Nanobody substitutions against urease accessory protein UreE

The binder covered a patch of UreE made of β-strands, a neighboring helix and adjoining loops, where charged side chains lie among a few nonpolar ones. This UreE came from Alphaproteobacteria, and the sequence may represent a single domain. The binder was a 126-residue nanobody (VHH). All structures and binding outcomes described here were computed, and none was measured.

Target sequence: MTRKATQIIKAAEVSTAAAFKLTLDAQDRHIRRKRVQLNDGSSVMVDLEKPVQLSDGDCLVLDTGQLVEIQAAHEDLLEITAASPRALVALAWHIGNRHLEAQIEEKRILIRPDHVIAHMLEHQGAVVREVRETFAPENGAYHHEIGYEHGYSLTETSGHGHSHSHLHGHAPDRPHDDSDDD

Starting nanobody: DVQLVESGGGLVQAGGSLRVSCAASGRTSGLLATGWFRQAPGKEREFVAAITSILGRTYYADSVKGRFTISRDSAKNTVYLQMNSLKPEDTAVYYCAAVRPSIVYSYGEPDAYNYWGQGTQVTVSS

Predicted structure:
Amino acid sequence: MTRKATQIIKAAEVSTAAAFKLTLDAQDRHIRRKRVQLNDGSSVMVDLEKPVQLSDGDCLVLDTGQLVEIQAAHEDLLEITAASPRALVALAWHIGNRHLEAQIEEKRILIRPDHVIAHMLEHQGAVVREVRETFAPENGAYHHEIGYEHGYSLTETSGHGHSHSHLHGHAPDRPHDDSDDD
Amino acid sequence: DVQLVESGGGLVQAGGSLRVSCAASGRTSGLLATGWFRQAPGKEREFVAAITSILGRTYYADSVKGRFTISRDSAKNTVYLQMNSLKPEDTAVYYCAAVRPSIVYSYGEPDAYNYWGQGTQVTVSS
Repeated sequence: MTRKATQIIKAAEVSTAAAFKLTLDAQDRHIRRKRVQLNDGSSVMVDLEKPVQLSDGDCLVLDTGQLVEIQAAHEDLLEITAASPRALVALAWHIGNRHLEAQIEEKRILIRPDHVIAHMLEHQGAVVREVRETFAPENGAYHHEIGYEHGYSLTETSGHGHSHSHLHGHAPDRPHDDSDDD
Repeated sequence: DVQLVESGGGLVQAGGSLRVSCAASGRTSGLLATGWFRQAPGKEREFVAAITSILGRTYYADSVKGRFTISRDSAKNTVYLQMNSLKPEDTAVYYCAAVRPSIVYSYGEPDAYNYWGQGTQVTVSS
């Protein structure tokens, strides 16, 4: 019988040691309904009310009452730095304008590897370095609500009060292998 | 652990070409860069070339730019150094090195590399 998880506990609110662990990269930590294999090989059916981006240390609550701790996997990433804070902010704007997932930190930005984006950012004055770290991208959900290749979180959010999303006409949500020239 | 094995060294006449290889085995996932260094008798180990694992960017010492080409075959976990227009001053033991830390400040610094091969001798006769 496959165990089921319908609730999560955010890392800051966890007070009980987890019985299980589940290591996922950032893309796989975006879940609404999915069968997952825990680190011990057992299966769990995740079935959440709405899509959630799970963070390192968040826990799934099993129907048994036991917890599954989410562990962020290390991933190949690009570290983006700049000569000044203002320059870094401008780089963040260029990244966001291309609808890229990014982890924004006070003195650096992390993105997934992309030769074209790396070259573009360097032309804008960035220093680009290769790193292998966990990835916790900012929640850019509104840009992902345009529909077709975006995923399924179009979510629903749209249309109910107008503040949720505007879905039409947004660019496709392909990573870097499409022609997303400006 | 990662093990690095160099091969392909030998004797070559000045102006000739030689390709050395560095095969990586063991826990090779997560290596960020592979580099070549060389050490001539009585000299300190010096940087030759490096290639990064994610973007495949290449870096060369000034003394070898335009003559040496670093490349990789990810399927074979092998990095190559093609050495053309060889000069007697290129005579050295060539060492392969690899990096696993989460970030590398400089690919030309020997201290950035965690794993080293045993070396392969390249001798360029005049």

Residues are numbered sequentially along each chain, not by an antibody scheme. At the start, the binder's CDR2 made most of the contact. Its T52, I54 and L55 gathered around target E130, while its R57 formed a salt bridge with target E122. In CDR1, L32 rested on target V131. Each trial was compared with the working design, meaning the best one up to that point.

1. S102→W and V104→I, both in CDR3, were predicted to diminish binding. S102 had grazed the target from E130 to E133, and the much larger tryptophan brushed only E130 and V131. Isoleucine stayed as loosely placed near target R129 as valine had been. The added bulk bought no firm contact, and the pair was dropped.

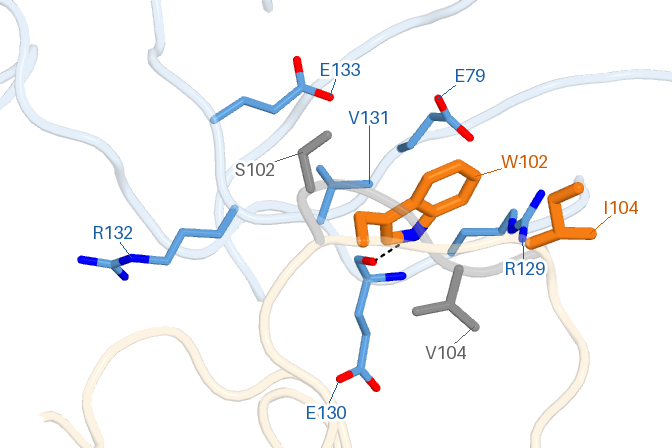
S102→W and V104→I beside target E79 and R129 through E133, with old side chains in gray, new ones in orange and target residues in blue. In every panel, a dashed line is a polar contact in that particular model; the text follows the consensus of the predictions, so the two can differ.

2. S53→K in CDR2 was predicted to boost binding. Serine had only skimmed target E130, whereas lysine lay against target D76 and formed a salt bridge with it. Binder L32 also gained contact with target R132, and binder L55 with target A118. The new charge pair probably outweighed the lysine's nearness to the positive R132. K53 entered the working design.

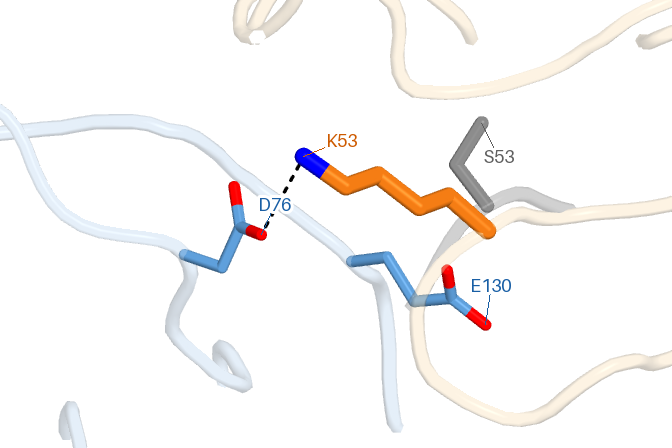
S53→K with target D76 and E130.

3. R57→Y in CDR2 with S102→F in CDR3 gave a large predicted loss. The variant could not be placed reliably on the target. Tyrosine cannot reproduce the salt bridge from R57 to target E122, which is a plausible cause, but phenylalanine also added bulk where serine had lightly met target R129 and V131. Neither was kept.

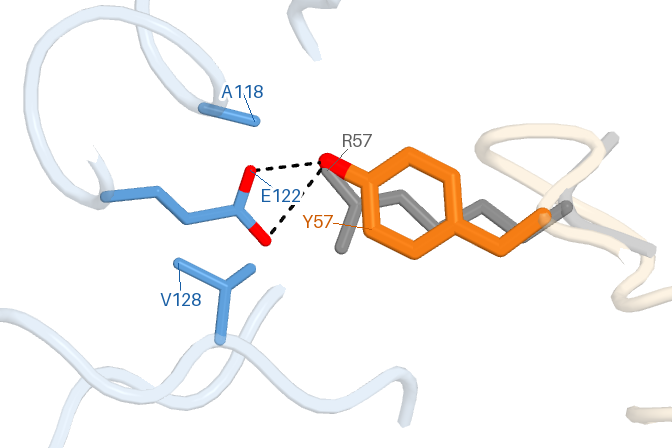
R57→Y with target A118, E122 and V128.

4. L55→A in CDR2 and P101→S in CDR3 were strongly disfavored by the calculation. No dependable binding arrangement emerged. L55 had nestled among target L78, H115, A118 and E130, a space that alanine's methyl group would leave mostly empty, and P101 had leaned on target R132. Lost leucine packing is a reasonable, though unisolated, explanation. Both were discarded.

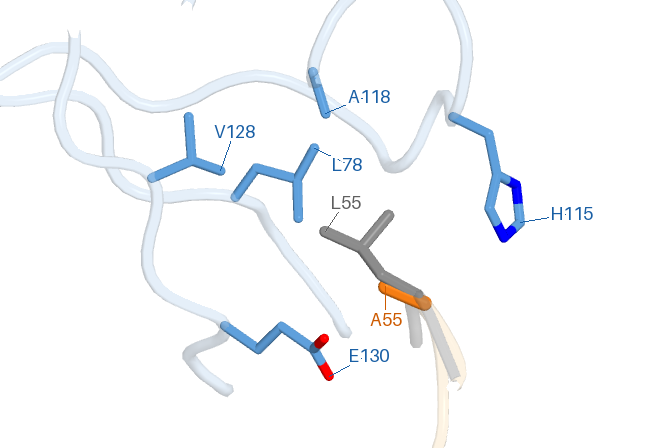
L55→A, laid onto the earlier design's pose, with target L78, H115, A118, V128 and E130.

5. With T52→D and K53→R in CDR2, the nanobody was predicted to bind much worse. Threonine's hydrogen bond to target E130 gave way to a negative charge beside that glutamate. Arginine preserved the salt bridge to target D76 and added a backbone hydrogen bond to E130. Elsewhere, binder R57 gained a hydrogen bond to the target V128 backbone, and binder L32 lost target R132. Repulsion between the two acids seems the likeliest cause, and the working design stayed unchanged.

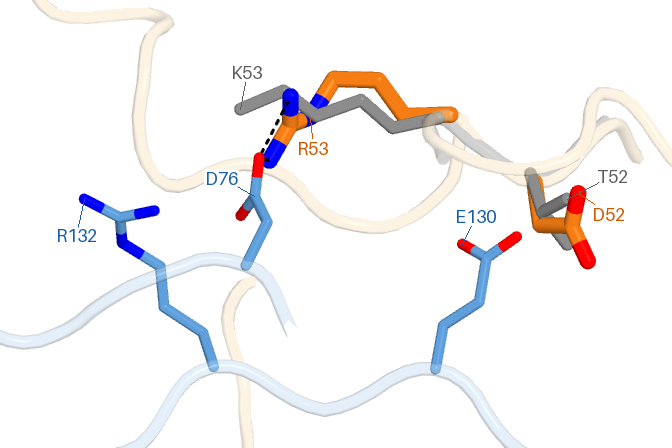
T52→D and K53→R with target D76, E130 and R132.

6. R57→L in CDR2 plus Y105→I in CDR3 was computed to be highly unfavorable. The model found no trustworthy placement. Leucine has no charge to offer target E122, and isoleucine removed the ring that had lain against target R129. As in trial 3, the loss of R57 may have mattered, but it again came with another substitution. The pair was rejected.

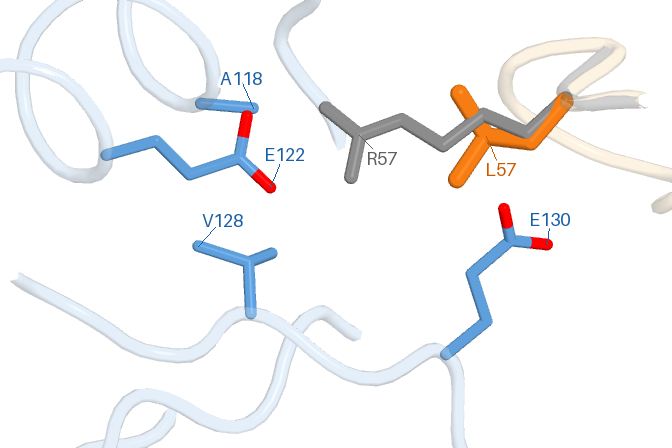
R57→L, laid onto the earlier design's pose, with target A118, E122, V128 and E130.

7. I54→V in CDR2 and Y105→H in CDR3 produced a predicted loss. Valine, though a carbon smaller, retained isoleucine's contacts with target D76, P113 and E130, including the backbone hydrogen bond. Histidine did not maintain tyrosine's contact with target R129. These changes do not settle which substitution was responsible, and neither was carried forward.

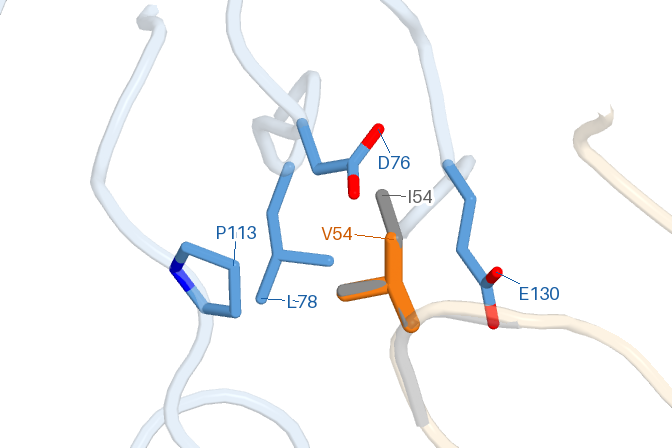
I54→V with target D76, L78, P113 and E130, the old binder laid onto the new pose.

8. P101→R and Y105→K in CDR3 were favored by the calculation. Proline had rested on target R132 and tyrosine on target R129, yet neither replacement made lasting contact, and binder L32 also parted from R132. The contacts do not explain the improvement, although they show that those interactions were dispensable here. Both substitutions joined the working design.

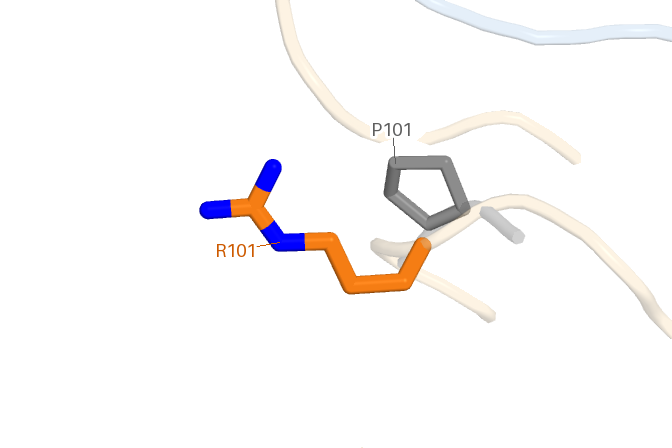
P101→R, the old binder laid onto the new pose, with no target residue near enough to draw.

9. V99→A with S102→D in CDR3 was predicted to bind better. Position 99 stayed off the interface. Where serine had only brushed target E130 and V131, aspartate settled against target R129 and hydrogen-bonded to the E130 backbone. A short acid suits a site offering a backbone NH next to an arginine, so D102 probably contributed, though an indirect effect of A99 cannot be excluded. Both were kept.

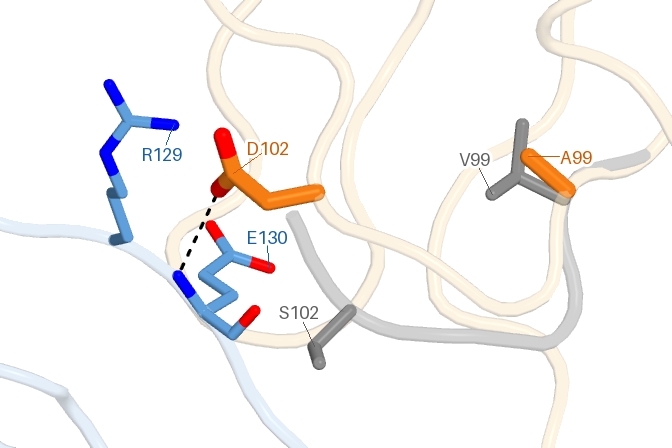
S102→D and V99→A with target R129 and E130, the old binder laid onto the new pose.

10. D111→N in CDR3 left predicted binding about the same. Neither residue engaged the target consistently, so removing this charge apparently mattered little. The working design retained D111.

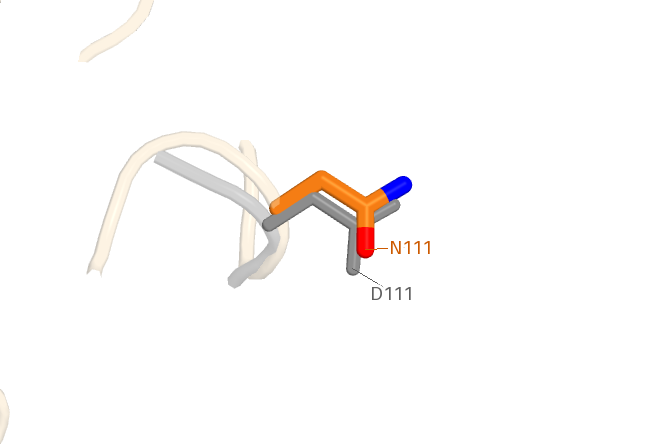
D111→N, with no target residue within drawing range.

11. L32→H in CDR1 and I54→Y in CDR2 were predicted to diminish binding sharply. The complex could no longer be modelled with confidence. Leucine had given target V131 a nonpolar partner, and isoleucine had fitted against target D76, P113 and E130. A polar ring at one site or a bulky ring at the other could have spoiled that fit. Both were dropped.

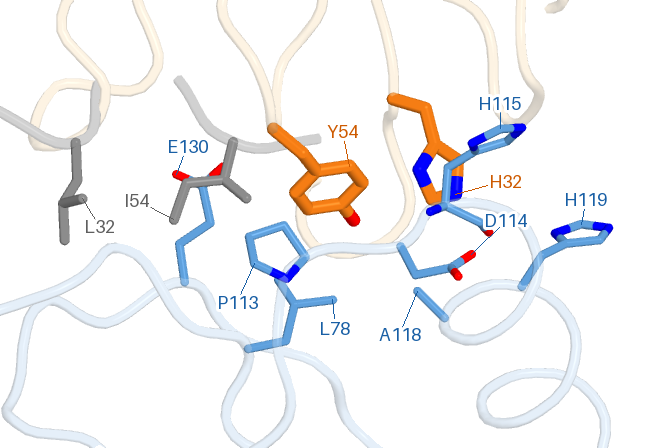
I54→Y and L32→H with target L78, P113, D114, H115, A118, H119 and E130.

12. G30→E and L32→A in CDR1 were computed to be unfavorable. Glycine had just reached target R132, but glutamate formed no stable pair with it. Alanine lost leucine's contact with target V131 and merely grazed E130. This suggests that position 32 benefits from a longer nonpolar side chain, though the two effects were not separated. Neither was adopted.

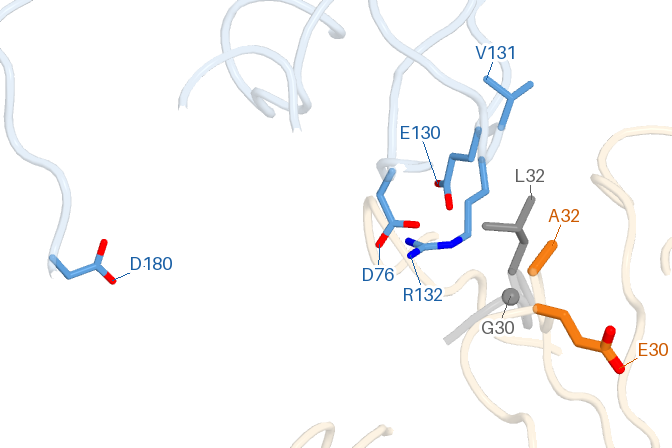
L32→A and G30→E with target D76, E130, V131, R132 and D180.

13. R27→T in CDR1 made no appreciable difference to predicted binding. Arginine had lain against D180 in the target's acidic tail, and threonine gave up that contact, while binder K53 gained a backbone hydrogen bond to target E130. The tail contact seems to have been worth little. R27 stayed.

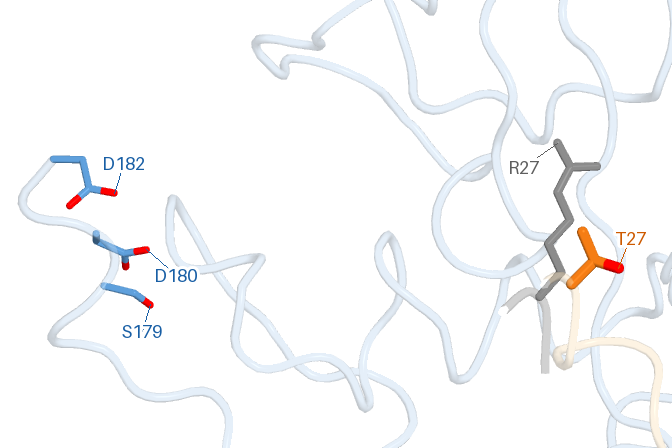
R27→T with target S179, D180 and D182.

14. K53→Y and R57→Q in CDR2 brought a large predicted loss. The salt bridges to target D76 and E122 both disappeared, as did the hydrogen bond from R57 to the target V128 backbone. The neutral replacements only skimmed E130, the nanobody shifted, and binder L55 lost target A118. The two positive charges had probably helped hold the loop in place, and both were retained.

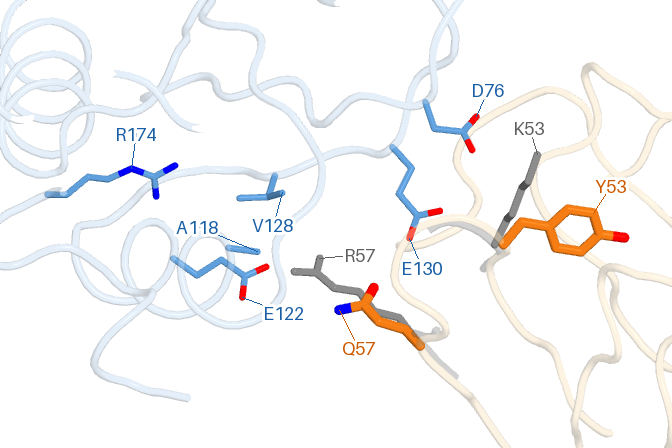
K53→Y and R57→Q with target D76, A118, E122, V128, E130 and R174.

15. I54→S with L55→Y in CDR2 was predicted to bind far worse. No credible bound position was found. Both original residues had combined close packing with backbone hydrogen bonds to target E130. Serine offers little nonpolar surface to target P113, and tyrosine may be too large for the space by L78, H115 and A118. The pair was set aside.

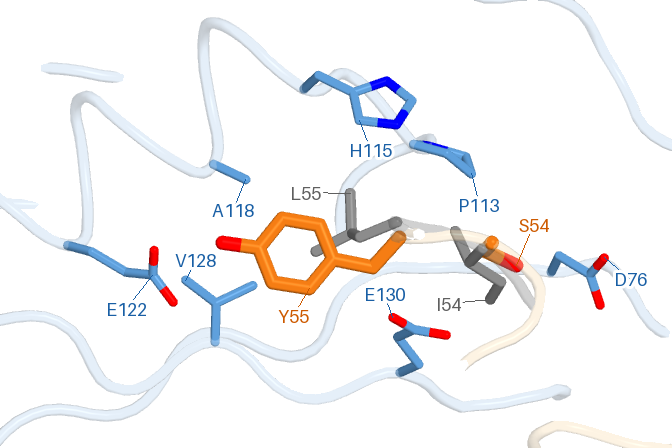
L55→Y and I54→S, laid onto the earlier design's pose, with target D76, P113, H115, A118, E122, V128 and E130.

16. V104→L and K105→Y in CDR3 yielded a predicted gain. Lysine had by now come near the similarly charged target R129, and the restored tyrosine lay against that arginine instead. Leucine extended valine's light contact with R129 to target V127 and V128. Relief of repulsion may have helped, but K105 had been part of a gain in trial 8, so the preference may depend on neighboring residues. Both were carried forward.

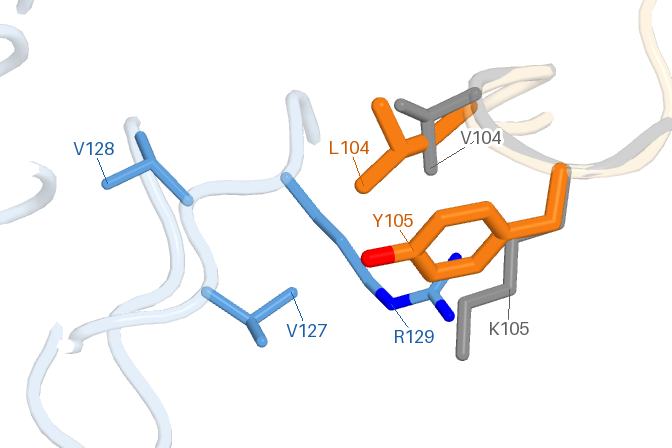
K105→Y and V104→L with target V127, V128 and R129, the old binder laid onto the new pose.

17. G56→W and T58→E in CDR2 were computed to be roughly neutral. Tryptophan brushed target H115 where glycine had brushed E130, and glutamate lost threonine's faint contact with target D182. Both positions appeared peripheral, and the working design was left as it was.

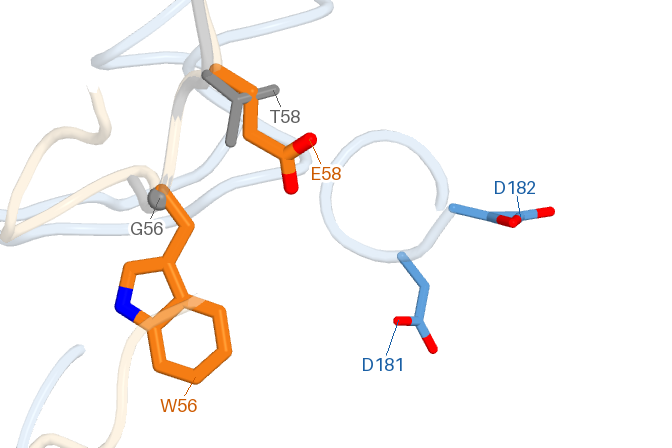
T58→E and G56→W with target D181 and D182.

18. G30→R in CDR1 and T52→I in CDR2 were heavily disfavored by the calculation. The variant had no reliable modelled position. Isoleucine lacks the hydroxyl through which T52 bonded to target E130, and arginine would bring positive charge near target R132, which glycine had lightly contacted. Either could explain the result, and neither was kept.

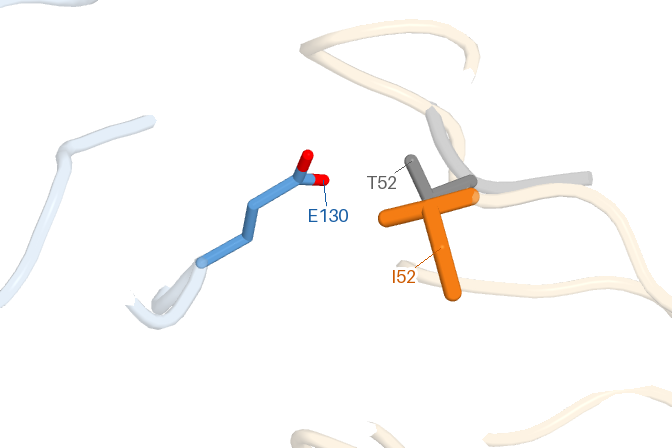
T52→I with target E130.

The best design was the one from trial 16, carrying S53→K, V99→A, P101→R, S102→D and V104→L. It was predicted to bind far better than the starting nanobody, with a confidently modelled interface.

Final nanobody: DVQLVESGGGLVQAGGSLRVSCAASGRTSGLLATGWFRQAPGKEREFVAAITKILGRTYYADSVKGRFTISRDSAKNTVYLQMNSLKPEDTAVYYCAAARRDILYSYGEPDAYNYWGQGTQVTVSS

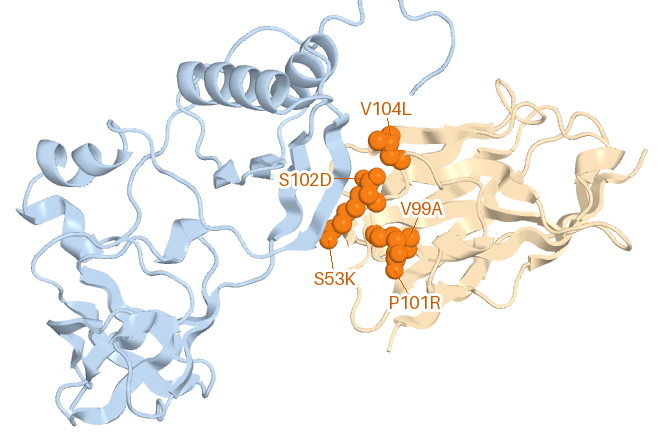
The whole final complex, with the target in pale blue, the binder in pale orange and side chains that differ from the start as orange spheres.

Against this target, the predictions favor a CDR2 loop fitted around target E130. They favor a small hydrogen-bond donor at binder position 52, and aliphatic side chains at 54 and 55 that cover target P113, L78, H115 and A118 while their backbone bonds to E130. Positive residues flank these, with K53 pairing with target D76 and R57 with target E122. Around this core, the favored binder has L32 against target V131, D102 at the E130 backbone and Y105 along target R129.

The predictions argue against an acid at position 52, neutral residues at 57, much smaller or aromatic residues at 54 and 55, and large rings at 102. Those warnings all come from paired substitutions, and only K53 showed a predicted benefit on its own. Changes at binder positions 27, 56, 58 and 111 had little computed effect.